# Nanobody variants against the cell division protein FtsE

Target, the cell division ATP-binding protein FtsE (Terrabacteria group): MIHLKNVSKTYKNGVHALRNIDLQIEDGEFVYVIGPTGSGKSTLIKLLDGEEVPNEGQVIVNDINVGKLRHSRVPVYRRNIGVVFQDFRLLPKMTVFENIAFALEILAMGKIEIRRRVREVLDLVDLRDKAKAFPSELSGGQQQRATIGRAIANHPKVLIADEPTGNLDPEKSKEIVELLEKINEVENTTIVMVTHDSDLVNTYKKRTIALEEGCIVSDLMEGGYLKHD

Starting nanobody (VHH): QLQLVESGGGLVQAGGSLRLSCTASGRPLLAGWFRQGPGKEREFVALITWSAGSTFYADSVKGRFTISRDNAKNTLYLQMNSLKSEDTAVYYCAAHADPVAPGLEFEYWGKGTRVTVSS

Predicted starting complex, target first:
């Protein structure tokens, strides 16, 4: 469960990135976060992944007050969440299998268990025939499937996806959203997807949280995206 | 914050050997060596995963260079054998300590140590 209780964030330059945010996302939900550039979407992600701390309020993720973590504990917290970015952040000298396995090696899992889980993940993300491929041998859609695979390898309760389709054509973008829906269903993963793609949001309807100028301006159970230039 | 300090660079004759060290101020998750030759772009040399000890090498150094680490000392090593003039470069230690989305854009870098291979 994700729970923001009266959260505000103001950066050193005086930008009020988030203002009195109250938000609760239940376990197993798949939600979109939308809004124009500068609305606070990036700051919301950074609060959830522990990169930033709130000036006011509490950010609770899976019963952890993320804003009160000691600096040395933030990497330990991050081992237990999944994060996917617009760019394909794969280790280019490691195969797909090795990239996914790396997420489990960090947790000091045994080799037999790692191999079993990586194979399960490869099936889930439809890359079972690409296990020995390097990132340079993959299409953009396949690279994003591999990054999603690495992000879910450790069975995170929460997956944060920051513009996960932003570098993909429309057809591959639909495939990625469908993959995220499958992960949400099969793994019961809570998914928070930041996106500006109105066609995806309108096609694959989910709870939609709209941000504007650091505030939640709507929170609709089957929201649509109205273009704001 | 992770601080990285390289040592062991110097002048060596072609065919010779040299061992580089990199001491980290804390435990990395992934660490490696990069190098930048005169007038060239920085290039990948070798990587090691800290927990599992899995190693990865550039084709140009396979069979000649060995990456290793000492967990107790938080120290990364690069054993360089059969050195060639084209191995002349500043060698940089690099590390990831954050598990979120690691790539070859490493978070932490040392200042480098110079290796010169004379003919």
């Amino acid at each position: 469960m994700i729970h923001l209780k009266n959260v505000s964030k103001t950066y050193k330059n005086g930008v009020h990135a988030l203002r009195n945010i109250d938000l609760q996302i239940e376990d197993g939900e798949f939600v979109y976060v939308i809004g124009p550039t500068g609305s606070g979407k990036s700051t919301l992600i950074k609060l959830l992944d522990g990169e930033e701390v709130p000036n006011e309020g509490q950010v609770i993720v899976n019963d952890i007050n993320v804003g009160k973590l000691r600096h040395s504990r933030v990497p330990v917290y991050r081992r237990n969440i999944g994060v996917v970015f617009q760019d394909f952040r794969l280790l280019p000298k490691m195969t797909v299998f090795e990239n996914i396995a790396f997420a489990l090696e960090i947790l000091a899992m045994g080799k037999i268990e790692i191999r079993r889980r990586v194979r399960e993940v490869l099936d889930l993300v439809d890359l079972r025939d690409k296990a020995k491929a390097f990132p340079s041998e993959l299409s953009g859609g396949q690279q994003q499937r591999a990054t999603i695979g690495r992000a879910i390898a450790n069975h995170p309760k929460v997956l944060i996806a920051d513009e996960p389709t932003g570098n993909l054509d429309p057809e591959k973008s639909k495939e990625i959203v469908e993959l995220l829906e499958k992960i949400n269903e099969v793994e019961n993963t809570t998914i928070v997807m930041v996106t500006h793609d109105s066609d995806l949001v309108n096609t694959y309807k989910k709870r939609t949280i709209a941000l504007e100028e650091g505030c939640i301006v709507s929170d609709l159970m089957e929201g649509g995206y109205l273009k704001h230039d | 914050q992770l601080q990285l300090v390289e040592s062991g660079g110097g002048l060596v004759q072609a065919g010779g050997s040299l061992r580089l060290s990199c001491t980290a101020s804390g435990r990395p998750l992934l660490a490696g060596w990069f190098r930048q030759g005169p007038g060239k772009e920085r290039e990948f040399v070798a990587l090691i995963t800290w927990s599992a000890g899995s190693t990865f090498y550039a084709d140009s150094v396979k069979g000649r260079f060995t990456i290793s680490r000492d967990n107790a000392k938080n120290t990364l090593y690069l054993q360089m054998n059969s050195l060639k003039s084209e191995d002349t470069a500043v060698y940089y230690c690099a590390a990831h300590a954050d598990p979120v989305a690691p790539g070859l854009e490493f978070e932490y870098w040392g200042k480098g140590t110079r290796v010169t291979v004379s003919s």

The site on FtsE was largely helical. It included a hydrophobic patch formed by Phe102 and Ile106 with the loop residues Leu91 and Met94, bordered by Glu98 and Glu105. Another part brought together Pro75, Arg78 and Arg79 with the strand residues Val83 and Phe85.

All structures and binding outcomes here were computed, with no affinity measurements behind them. Residues are numbered sequentially along each chain, not by an antibody scheme. Each mutant was made from, and compared with, the working design, meaning the best variant up to that point.

## 1. T49I and S51A

Together, T49I and S51A were predicted to boost binding, and both entered the working design. Ile49 kept threonine's contact with target Phe102 and added Met94 and Glu105. Ala51 exchanged a hydrogen bond to the backbone of target Glu105 for contact with Ile106, while binder Ser54 gained a hydrogen bond to that glutamate. Fuller coverage of the hydrophobic patch probably helped, though neither substitution was tested alone.

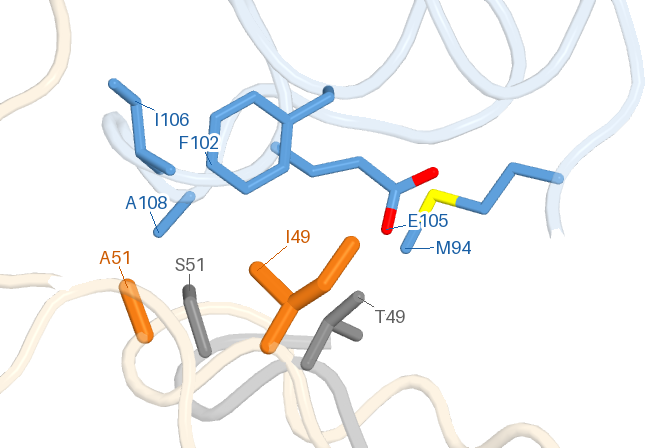
T49I and S51A near target Met94, Phe102, Glu105 and Ile106, with old side chains gray, new ones orange and target residues blue. Here and below, any dashes link polar atoms that lie close in one sampled model; the discussion ignores those that don't recur across predictions.

## 2. V100H

V100H left predicted binding about the same, so Val100 stayed. Histidine retained valine's contacts with target Arg78, Val83 and Phe85 and added hydrogen bonds to the Arg78 and Ile81 backbones. However, binder Pro99 lost target Pro75, and binder Ala101 lost target Arg89, which may have offset the new bonds.

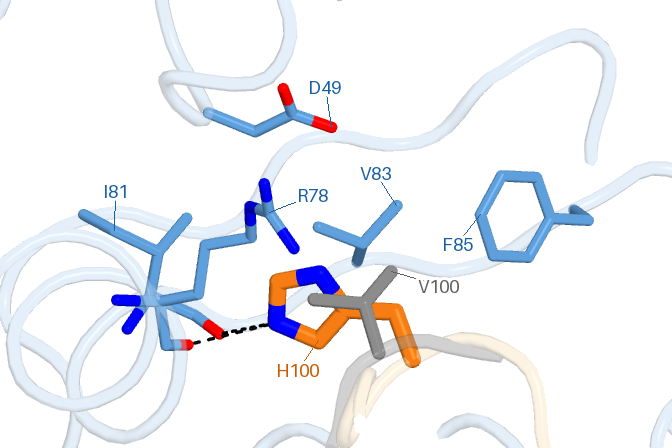
V100H with target Arg78, Ile81, Val83 and Phe85.

## 3. F56R

The F56R mutant was predicted to bind far worse and was dropped. Phe56 had rested against target Met94 and Glu98. Arginine formed a salt bridge with target Glu98, hydrogen-bonded to the Lys93 backbone and touched Phe134, but left Met94. Binder Ala101 also lost target Arg89. Polar contacts must compete with water, and these apparently could not replace the ring's packing.

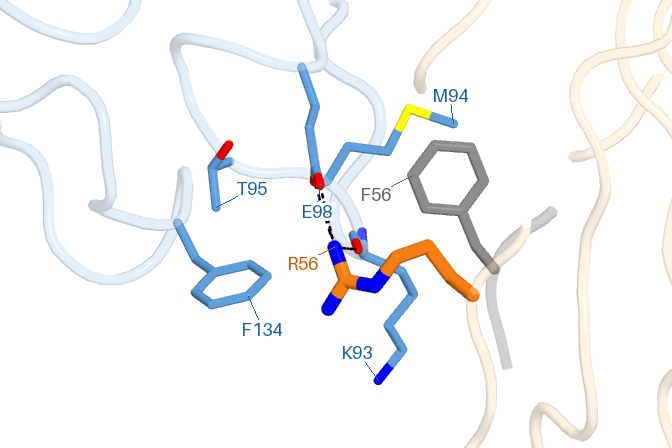
F56R with target Lys93, Met94, Glu98 and Phe134.

## 4. A51R and A52K

Combining A51R with A52K brought a large predicted loss, and neither was kept. Position 51 shifted from target Ile106 to Ala108 and bonded to the Glu105 backbone. Lys52 lay against target Glu105 as alanine had, without forming a salt bridge. Binder Ser54 lost its hydrogen bond to that glutamate, and binder Ala101 lost target Arg89. Two long side chains may have been too much for this loop.

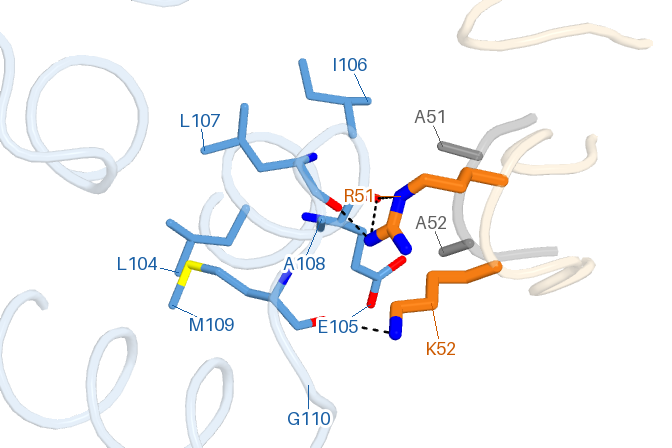
A51R and A52K beside target Glu105, Ile106 and Ala108.

## 5. A51V and A101Y

A51V plus A101Y was predicted to diminish binding, so both alanines remained. Val51 touched target Ala108 instead of Ile106, and Tyr101 met target Leu91 instead of Phe85 and Arg89. Binder Pro102 lost both its contact with target Phe102 and its backbone hydrogen bond to target Arg150. Extra bulk at either position could have been responsible.

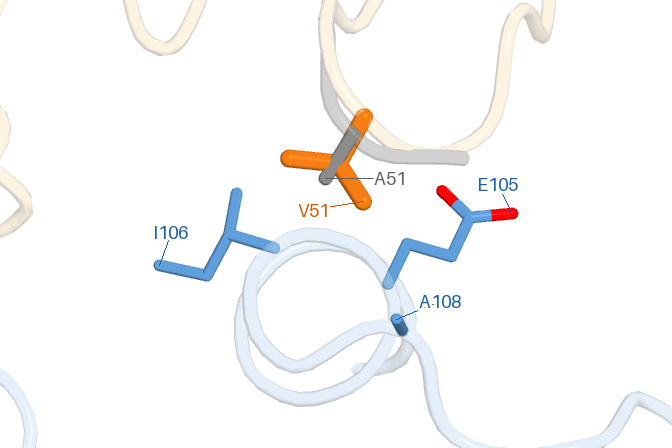
A51V with target Glu105, Ile106 and Ala108.

## 6. L30D

L30D was predicted to diminish binding sharply and was discarded. Leu30 had nestled against target Leu91 and Phe102, whereas the mutant could not be placed reliably on FtsE. A likely reason is the cost of stripping water from a charged group beside two nonpolar residues.

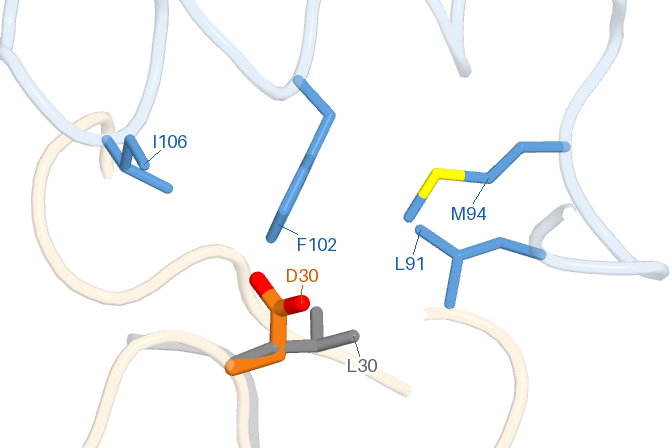
L30D laid onto the earlier design's pose, with target Leu91, Met94, Phe102 and Ile106.

## 7. A101R

With A101R, the nanobody was predicted to bind worse, and Ala101 was retained. Alanine had touched target Phe85 and Arg89. Arginine kept Phe85 and formed salt bridges with target Asp49 and Glu51, but also approached the positively charged Arg78 and Arg89. That repulsion, along with the lost hydrogen bond between binder Pro102 and target Arg150, may have outweighed the bridges.

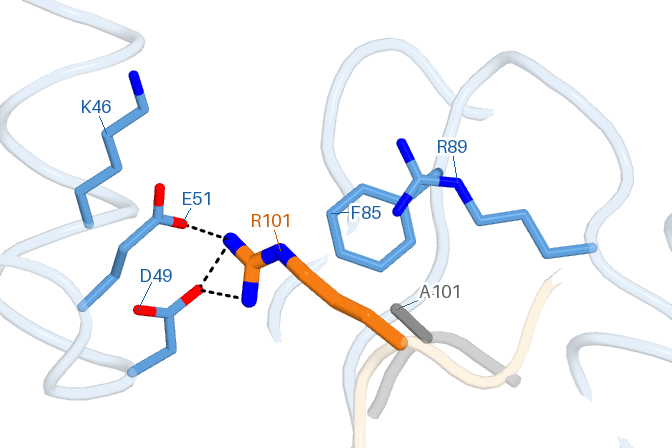
A101R among target Asp49, Glu51, Phe85 and Arg89.

## 8. P99L

P99L gave a predicted loss and was not carried forward. Proline had fitted against target Pro75, Arg78 and Arg79, while leucine left all of them for target Phe102. Binder Asp98 picked up contact with target Pro75. Because proline restricts the backbone, its removal may also have altered the loop's shape.

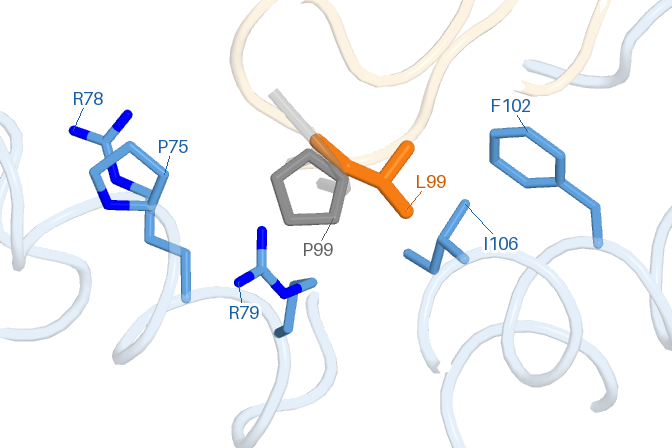
P99L with target Pro75, Arg78, Arg79 and Phe102.

## 9. S54T

S54T gave a predicted gain and joined the working design. Threonine preserved serine's hydrogen bond to target Glu105 and also packed against that residue, while binder Ala51 gained contact with target Ala108. The extra methyl group plausibly improved the fit without sacrificing the hydroxyl.

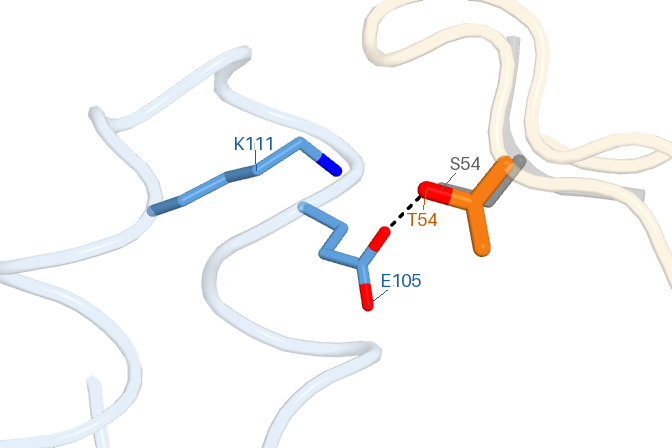
S54T beside target Glu105 and Lys111.

## 10. L104F

L104F made no appreciable difference to predicted binding, and the working design kept Leu104. Both side chains leaned on target Pro92, and the aromatic ring found no additional partner.

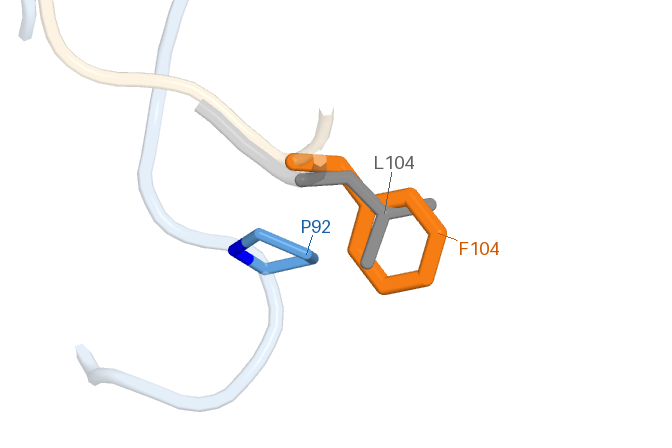
L104F next to target Pro92.

## 11. I49P

The I49P mutant was predicted to bind far worse, so Ile49 stayed. In the working design, isoleucine contacted target Phe102, Glu105 and Ile106; with proline, no dependable binding arrangement emerged. Proline has less reach and lacks a backbone NH, so it may have disturbed both the packing and the nanobody's local structure.

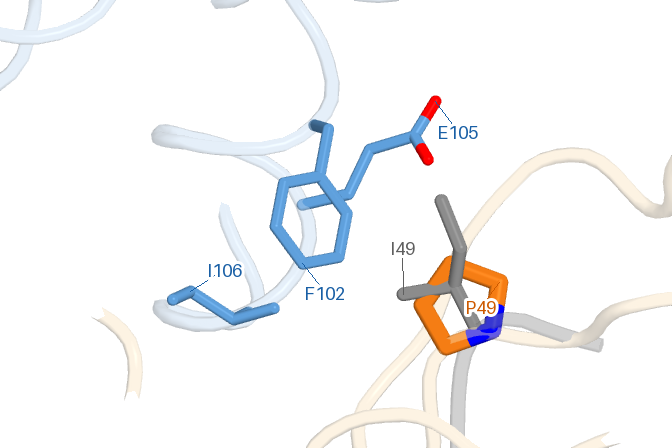
I49P with target Phe102, Glu105 and Ile106.

## 12. T54F and L104W

Pairing T54F with L104W produced a large predicted loss, and both were set aside. Thr54 had hydrogen-bonded to target Glu105, and Leu104 had touched target Pro92, but the mutant's placement was too uncertain to assign contacts. Loss of the hydroxyl at position 54 is one possible cause, and the bulk of either ring is another.

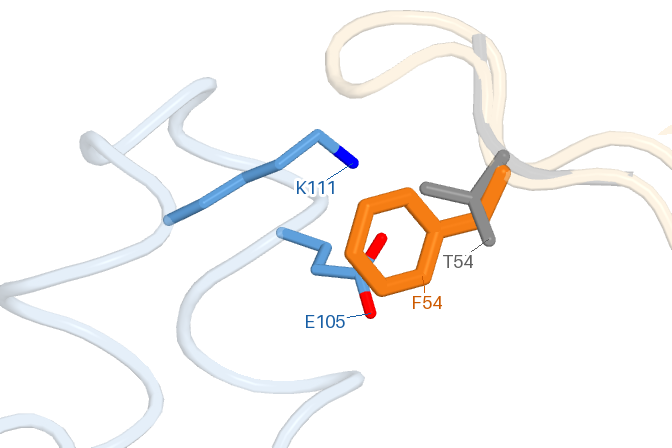
T54F laid onto the earlier design's pose, beside target Glu105 and Lys111.

## 13. F56Y and P102L

F56Y and P102L together were predicted to diminish binding greatly, leaving the working design unchanged. Tyr56 kept the contacts with target Met94 and Glu98. Leu102 retained target Phe102 but lost proline's contacts with Leu91 and Arg150, and binder Ala51 lost target Ala108. This pattern pointed toward P102L, although no mutant separated the two substitutions.

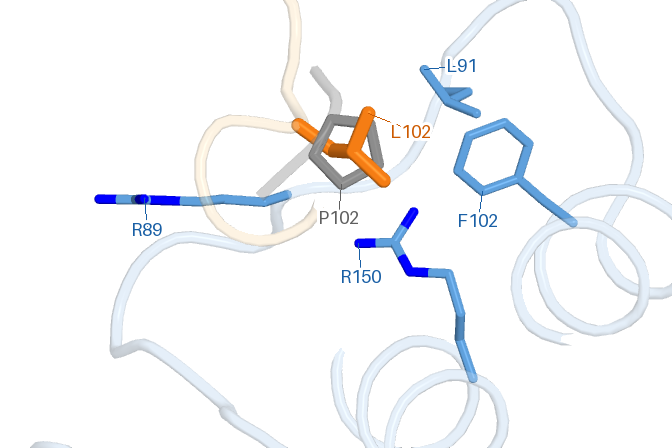
P102L with target Leu91, Phe102 and Arg150.

## 14. L30A and P99E

The mutant carrying L30A and P99E was predicted to bind far worse and was dropped. Leu30 had covered target Leu91 and Phe102, and Pro99 had met target Pro75, Arg78 and Arg79. The new complex could not be modelled with confidence. Both positions had been sensitive to single substitutions, so either or both may have contributed.

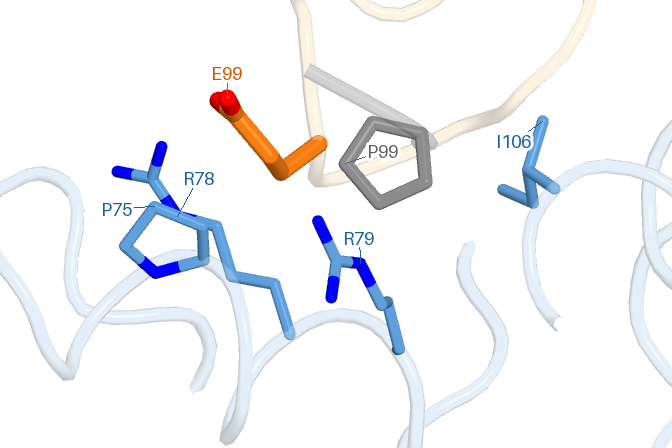
P99E near target Pro75, Arg78 and Arg79.

## 15. L104D

With L104D, the nanobody was predicted to bind better, and this mutant became the working design. Aspartate touched target Pro92 just as leucine had, and binder Ala51 lost its contact with target Ala108. These contacts did not explain the improvement.

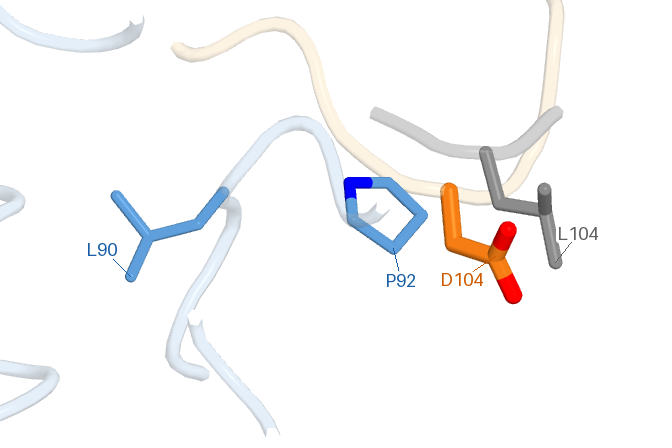
L104D beside target Leu90 and Pro92.

## 16. D98S

D98S led to a large predicted loss, so Asp98 remained. Aspartate had formed a salt bridge with target Arg78, which serine only grazed. Binder Leu30, Pro99 and Val100 also lost contact with target Met94, Pro75 and Arg78, respectively. The charge pair probably helped anchor the surrounding loop.

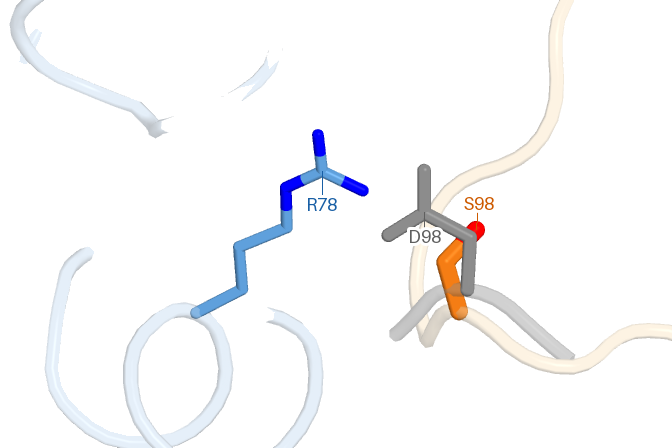
D98S next to target Arg78.

## 17. A51Y

A51Y was predicted to diminish binding severely and was not kept. Tyrosine contacted target Ala108 instead of Ile106, and binder Leu30 lost target Met94. Arginine and valine had made the same shift in double mutants, but this substitution stood alone, strengthening the inference that position 51 had little room.

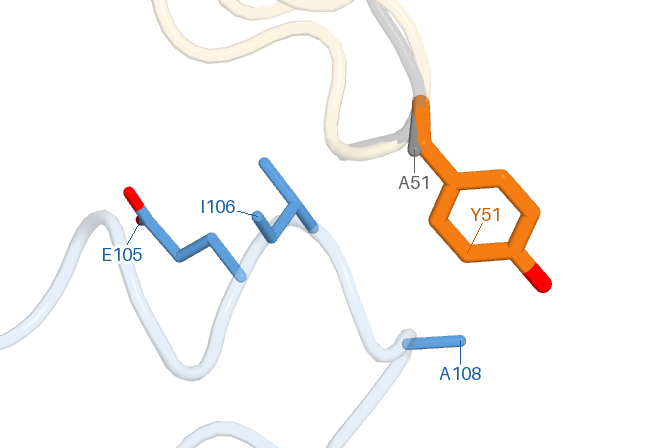
A51Y with target Glu105, Ile106 and Ala108.

## The final design

The best design overall carried T49I, S51A, S54T and L104D. It was predicted to bind far better than the starting nanobody, and its interface was modelled with confidence.

Final sequence: QLQLVESGGGLVQAGGSLRLSCTASGRPLLAGWFRQGPGKEREFVALIIWAAGTTFYADSVKGRFTISRDNAKNTLYLQMNSLKSEDTAVYYCAAHADPVAPGDEFEYWGKGTRVTVSS

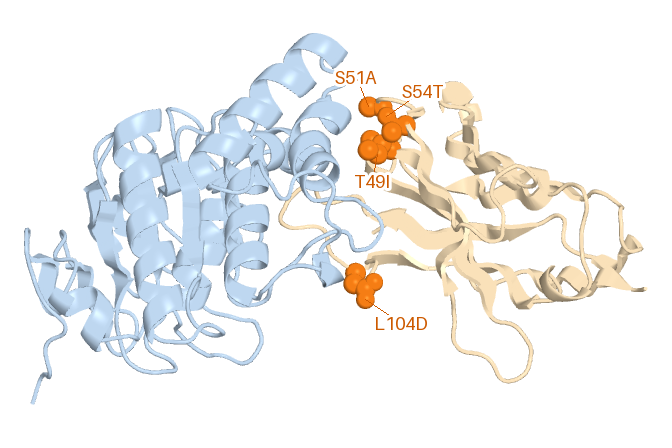
The whole final complex, with FtsE pale blue, the nanobody pale orange and side chains that differ from the start as orange spheres.

## What FtsE wants from a binder

The predictions favored nonpolar side chains over target Leu91, Met94, Phe102 and Ile106, supplied by binder Leu30, Ile49, Phe56 and Pro102, along with Leu29, which was never varied. Beside this patch, they favored a small alanine at binder position 51 and a threonine at 54 to hydrogen-bond with target Glu105.

In the binder's long loop, the preferred residues were Asp98 for the salt bridge to target Arg78, a rigid Pro99, and a compact Ala101 against target Phe85 and Arg89. Binder position 100 accepted valine or histidine. At 104, aspartate was preferred to leucine, while phenylalanine made little difference.

The predictions argued against charge at binder positions 30 and 56, proline at 49, bulk at 51 or 101, and replacing Asp98 or Pro99. An aromatic ring at 54 and leucine at 102 also looked risky, though each was seen only in a double mutant. New salt bridges and hydrogen bonds brought no predicted gain at positions 56, 100 or 101, where they came at the expense of existing contacts.